The binder covers a largely acidic surface of a YbjN domain-containing protein from Pseudonocardiaceae, made up of an exposed strand edge, the loop that follows it, and neighboring helices where leucines lie among glutamates.

Target sequence: MAAWADLVRFVDREYDVTRRGADEVRVRIHYSGEDVDDDERTQIAVVAREQVDGQEWVQIATPFARVGEVDVRQVLASVGATTVVGGVVIMGDYLVLRHSLPLRNLDLNEFVEPLELVAGSAELLEEQFTGGDYY

Starting minibinder, 88 residues: MIYYQFRLPLGKKYSPALIAAFERELEEVVRILREKFGDKKSEDGIPYIYGKARLLDGVPVFTVVVRTEEVRKEAARLLKEMMEKLLQ

Modelled complex:
Amino acid sequence: MAAWADLVRFVDREYDVTRRGADEVRVRIHYSGEDVDDDERTQIAVVAREQVDGQEWVQIATPFARVGEVDVRQVLASVGATTVVGGVVIMGDYLVLRHSLPLRNLDLNEFVEPLELVAGSAELLEEQFTGGDYY
Amino acid sequence: MIYYQFRLPLGKKYSPALIAAFERELEEVVRILREKFGDKKSEDGIPYIYGKARLLDGVPVFTVVVRTEEVRKEAARLLKEMMEKLLQ
Repeated sequence: MAAWADLVRFVDREYDVTRRGADEVRVRIHYSGEDVDDDERTQIAVVAREQVDGQEWVQIATPFARVGEVDVRQVLASVGATTVVGGVVIMGDYLVLRHSLPLRNLDLNEFVEPLELVAGSAELLEEQFTGGDYY
Repeated sequence: MIYYQFRLPLGKKYSPALIAAFERELEEVVRILREKFGDKKSEDGIPYIYGKARLLDGVPVFTVVVRTEEVRKEAARLLKEMMEKLLQ
């Protein structure tokens, strides 16, 4: 069975897909805060097919800040202290929370949970470091 | 999917009893939403309406996942009422 094709079909059905390529799907994840009137937050998650040692993997990548606008050392320390799913990388001008899974025998629940965790952690990091309301 | 996420204010400690009360109220919000809008699942067995309570970065985070703006608006109303009730 083509695990990537099945994952793409699921994502296309269940999420707000904004872009599709041969090896990636980009989804817009909509977040609302406590105040409905201020609920214009979105996160972009890139779901990419990758190869490791001839095996397919899926990578979830969620940008959450621009490199030049935050203290990268403090971001890394915060992630290292508490974040269980996802690591921080620099991709172009962005800090990105990123997590990878093997596609071999991947259950859709094993994809949905990391997607939710990565996206949720990225939203917290963005608010904490780029202008959340808690100051 | 629309993720309706809220979190308790940062920099405070919350008793286990209060956290448990939030978890119970979140379950009630999900029950009410499912009663009003349907308790359906996708072809892959994923509920159209569900909620999760998590501890992310030391912060209690409560997420309700819904599929439509109509359901999101009702979820937001119920979650606001929950917050007002528990944090008085």

All structures and binding outcomes here are computed, with no affinity measurement behind them. Each variant makes one mutation in the current lead, which at first is the starting design.

What happens with V65W, which enlarges a valine on the binder's third strand that only grazes target E116?

Prediction: Predicted binding is unchanged. The tryptophan rests against E116, but binder Y3 loses its backbone hydrogen bonds to the target strand, so gain and loss may cancel.

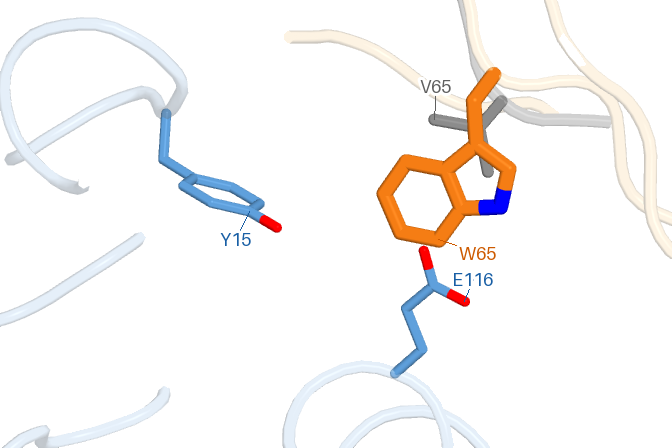
V65W, with the old side chain in gray, the new one in orange, and target Y15 and E116 in blue. The close-ups each come from a single predicted structure, whose polar contacts are dashed; the text follows the consensus of the predictions, so the two can differ.

Binder loop residue R67 forms a salt bridge with target E14. What does R67H do?

Prediction: The variant is predicted to bind about as well. Histidine makes no lasting target contact, which suggests that this bridge is dispensable, though a new one between binder K80 and target D37 may compensate.

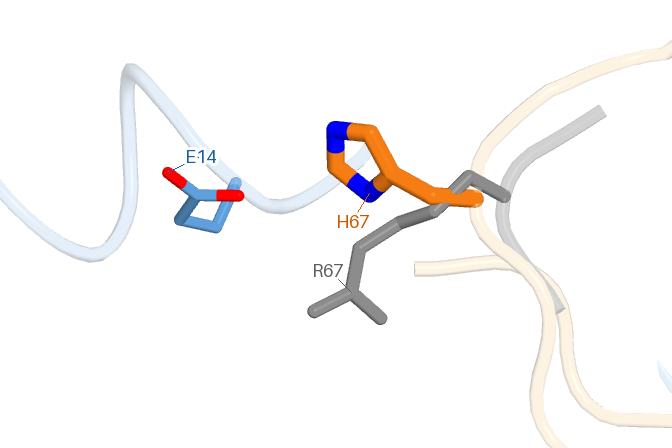
R67H beside target E14.

How does E43P fare, replacing a loop glutamate paired with target R13?

Prediction: The calculation has no clear preference. Proline gives up the salt bridge and only brushes target R13 and E14. Binder D44 also pairs with R13, perhaps covering the loss.

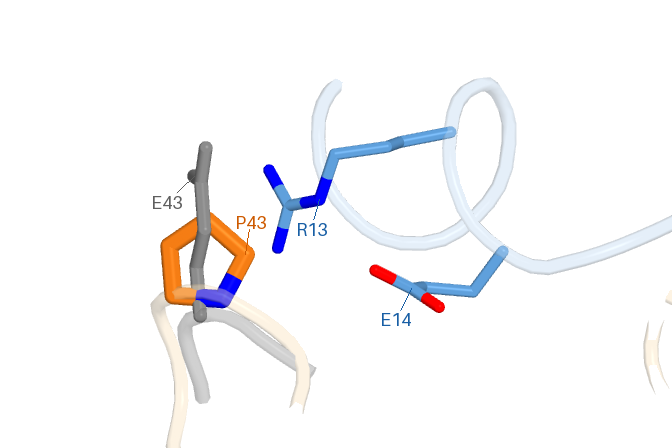
E43P with target R13 and E14.

Binder D57 sits in a loop against target T82. What follows from D57V?

Prediction: This variant is predicted to bind far better and becomes the current lead. Valine settles against target S121 and L125. It probably helps by covering nonpolar helix surface while removing a negative charge from an acidic neighborhood.

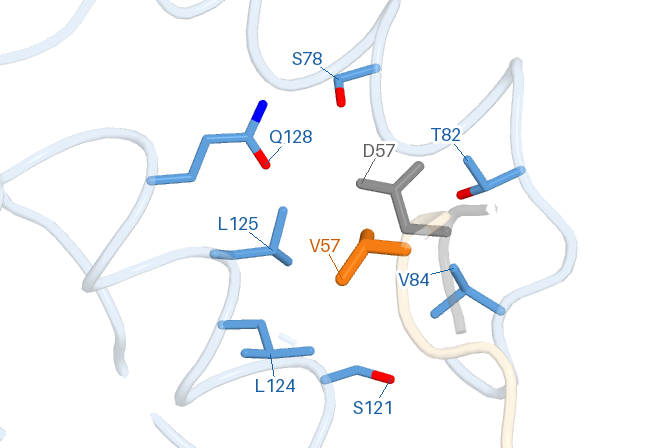
D57V among target residues including T82, S121 and L125.

Next door on the second strand, binder L56 lies against target L117, G120 and L124. What about L56E?

Prediction: Predicted binding is reduced. Glutamate makes only glancing contact with that patch, and contacts along the binder's first strand shift. A charge is probably costly to shield from water among these leucines.

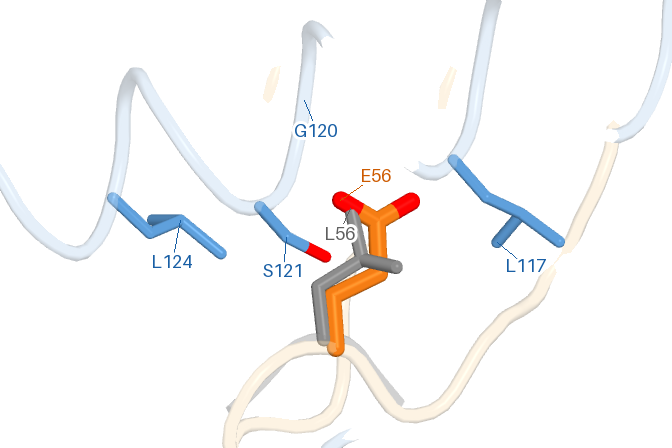
L56E facing target L117, G120, S121 and L124.

And what if that leucine, on the same patch, becomes glutamine in L56Q?

Prediction: Predicted binding stays level, and the lead keeps leucine. Glutamine retains close contact only with target G120. Since it resembles glutamate in shape, the penalty for L56E likely comes from charge more than from lost contact.

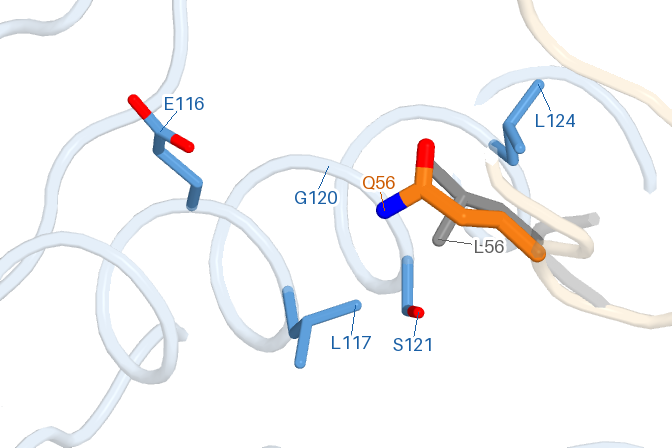
L56Q with target E116, L117, G120, S121 and L124.

On the first strand, binder Y3 touches target I29 and Y31, hydrogen-bonds to Y15 and E116, and pairs its backbone with S32. How does Y3L compare?

Prediction: The mutation is predicted to weaken binding. Leucine still reaches target I29 and E116, but the hydrogen bonds and the contacts with both tyrosines disappear. It may fit this partly polar site poorly.

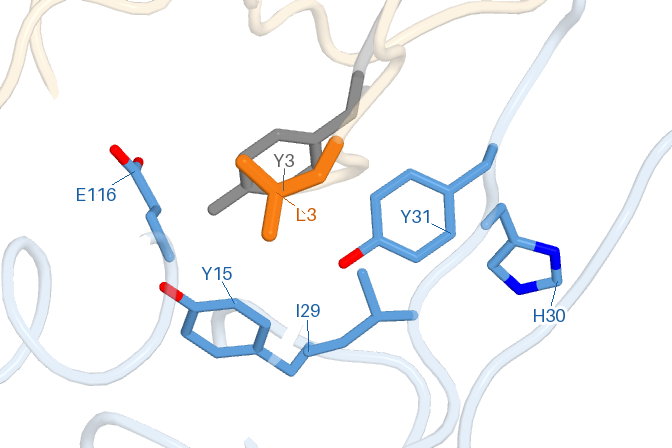
Y3L amid target Y15, I29, H30, Y31 and E116.

The binder's first residue makes a backbone hydrogen bond with target E14. Does M1K make a difference?

Prediction: Little changes in predicted binding. Lysine bonds instead to the backbone of target D12 and leans on R13 and Y15, apparently an even exchange.

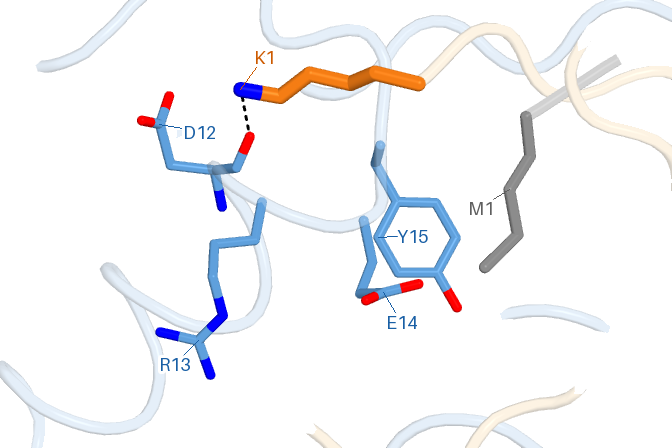
M1K near target D12, R13, E14 and Y15, with the old binder overlaid on the new pose.

Binder M83, on the second helix, has no persistent contact with the target. What comes of M83K?

Prediction: Predicted binding is improved, and K83 joins V57 in the current lead. The lysine forms a salt bridge with target E34, so the likely benefit is a complementary charge beside the acidic loop.

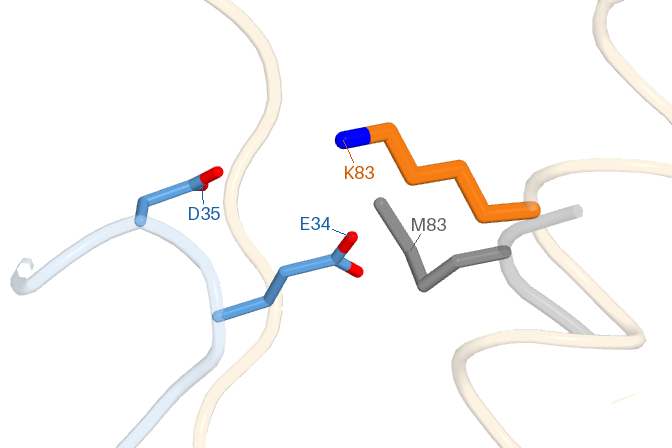
M83K with target E34 and D35.

On the second strand, binder Y50 lies against target E116 and hydrogen-bonds to it. Where does Y50H leave the design?

Prediction: It is predicted to bind far worse. The shorter histidine scarcely reaches E116, but with no other contact lost, the cause of so large a drop is uncertain.

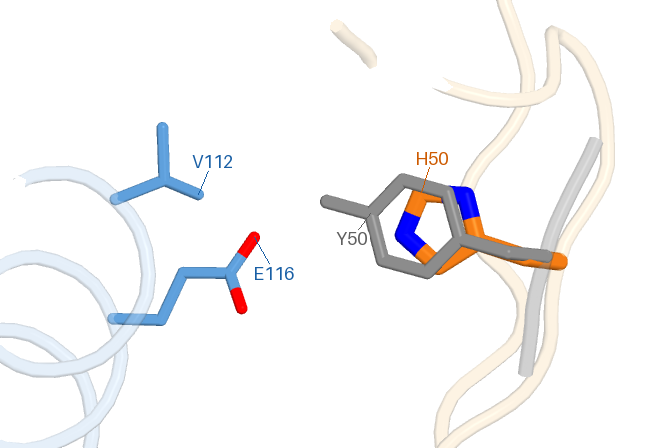
Y50H near target V112 and E116.

What is the effect of L10I, which reshapes a loop leucine touching target Q128?

Prediction: The calculation rates the two alike. Isoleucine has no stable contact with the target, suggesting that this peripheral touch contributes little.

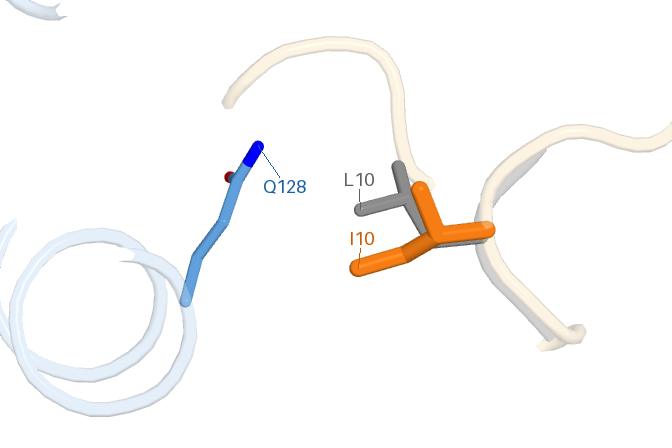
L10I and target Q128.

Binder R7, on the first strand, makes salt bridges with target E123 and E127 and lies along L124. What does R7A bring?

Prediction: Alanine is disfavored by the calculation. It loses both bridges and hardly meets L124, while binder Q5 loses its backbone bond to target S32. Arginine's reach and charge both seem to suit this acidic helix.

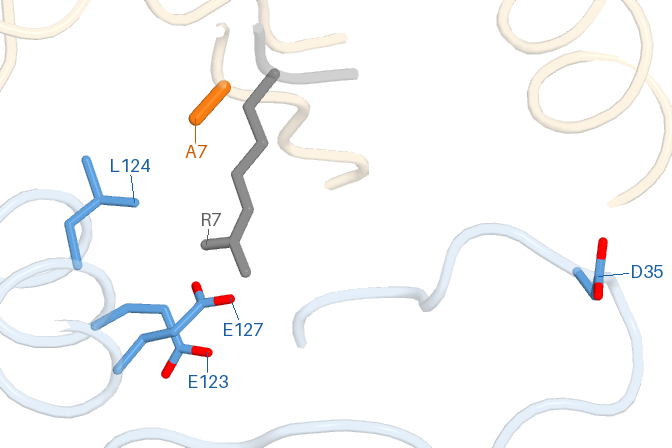
R7A with target D35, E123, L124 and E127.

Back at binder R67, still paired with target E14, how does R67P turn out?

Prediction: Predicted binding is reduced. Proline holds no target contact, but neither does histidine, which is tolerated. Proline's constraint on the loop backbone is therefore a likelier cause than the missing bridge alone.

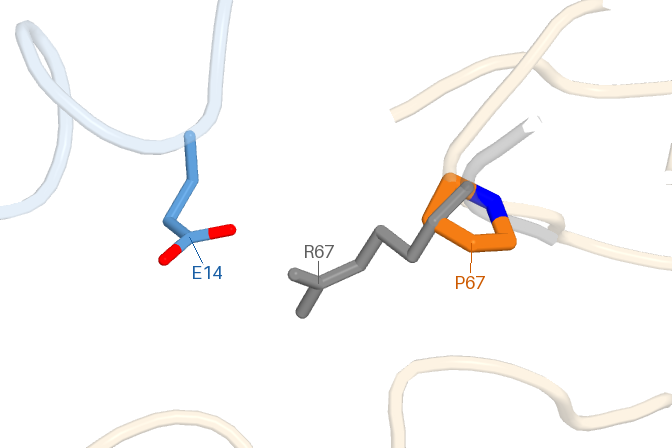
R67P beside target E14.

Binder Y4, on the first strand, covers target S32 and G33 and hydrogen-bonds to the backbone of E34. What should we expect of Y4V?

Prediction: The mutation is predicted to strengthen binding and enters the current lead. Valine only skims S32 and G33, so its own contacts do not explain the gain. Elsewhere, binder R72 and K73 engage target V36, and binder S42 bonds to target E14. Perhaps a smaller, strand-favoring residue lets the surroundings settle.

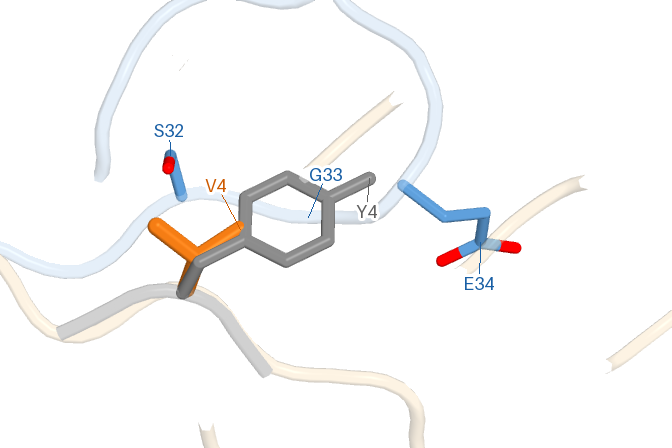
Y4V along target S32, G33 and E34.

Binder Y3 still contacts target Y15, I29, Y31 and E116, and now pairs its backbone with both H30 and S32. What happens with Y3Q?

Prediction: Predicted binding is about the same. Glutamine lets go of target Y15 and E116 but keeps I29, Y31 and the backbone pairing. Set beside leucine, this hints that overall fit along the strand matters more than tyrosine's hydroxyl.

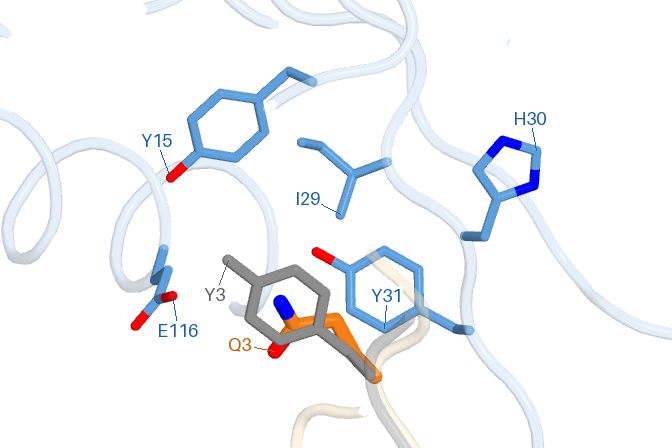
Y3Q amid target Y15, I29, H30, Y31 and E116.

From the second helix, binder R72 hydrogen-bonds to the backbone of target V36. How does R72V fare?

Prediction: It is neither favored nor disfavored by the calculation. Valine just grazes target S32, and the contacts that arrive with Y4V vanish, casting doubt on them as the source of that gain.

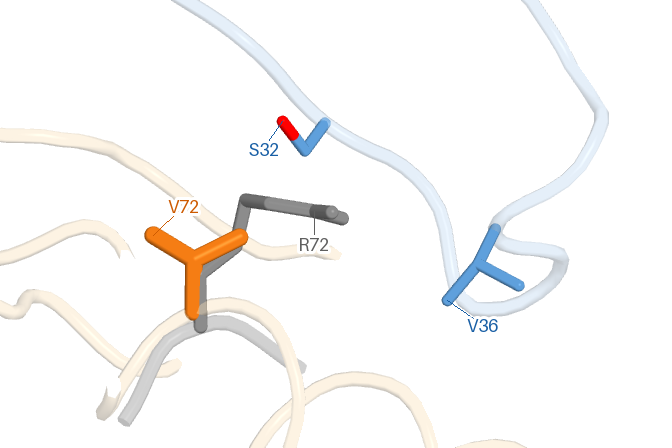
R72V with target S32 and V36.

What of R67K, which puts a different positive side chain opposite target E14, the arginine's partner?

Prediction: The variant is predicted to bind similarly. Lysine preserves the salt bridge and appears to be an adequate substitute, though the lead keeps arginine.

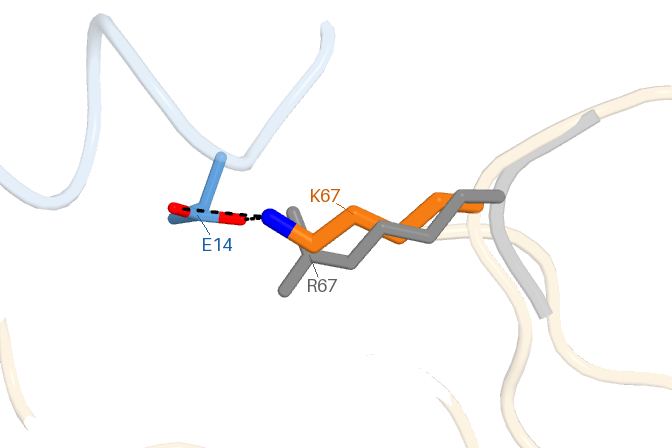
R67K beside target E14.

In the current lead, binder Y50 hydrogen-bonds to target E116. What does Y50E do?

Prediction: Predicted binding is essentially unchanged. Glutamate finds no steady partner, and binder K52 shifts its salt bridge from target E113 to E116. Losing the tyrosine's bond thus seems insufficient to explain Y50H. The two variants come from different leads, and their contacts leave the contrast unresolved.

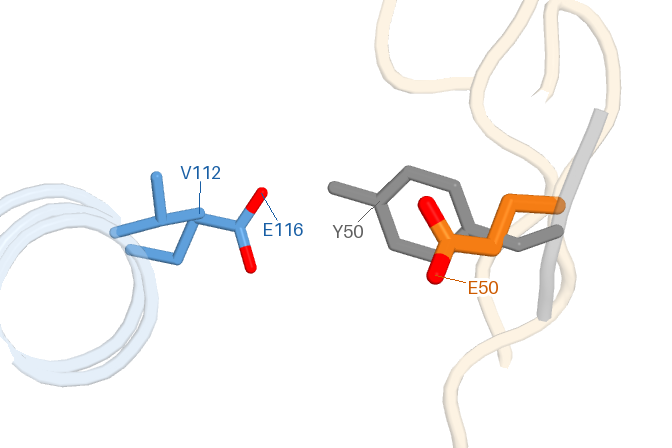
Y50E near target V112 and E116.

The best design overall carries D57V, M83K and Y4V and is predicted to bind far better than the start, with a confidently modelled interface.

Final sequence: MIYVQFRLPLGKKYSPALIAAFERELEEVVRILREKFGDKKSEDGIPYIYGKARLLVGVPVFTVVVRTEEVRKEAARLLKEMKEKLLQ

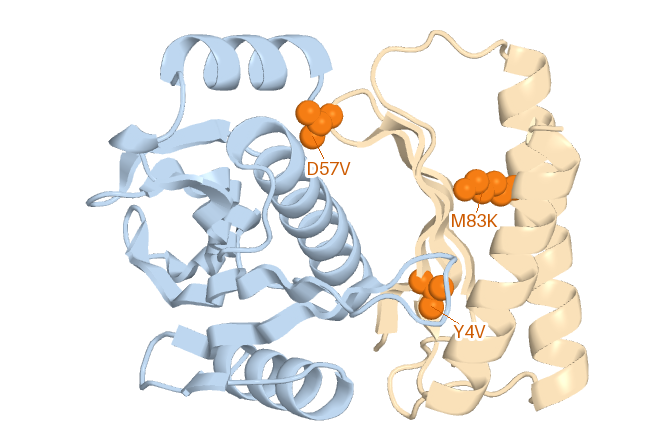
The final complex, with the target in pale blue, the binder in pale orange, and the side chains from Y4V, D57V and M83K as orange spheres.

So what does this target want from a binder? The predictions favor uncharged side chains over its leucine-bearing helix, above all valine at binder position 57 against target S121 and L125, with leucine or glutamine at binder position 56. Along the target's strand edge, they favor backbone pairing through binder positions 3 and 5, with tyrosine or glutamine at 3 and valine over tyrosine at 4. Around these contacts they favor positive charge, with binder R7 facing target E127 and binder K83 facing target E34.

Binder positions 1, 10, 43, 65 and 72 tolerate the replacements tried, so not every modelled contact needs preserving. The binder residues that the predictions advise against are glutamate at 56, aspartate at 57, leucine at 3, alanine at 7, proline at 67 and, especially, histidine at 50.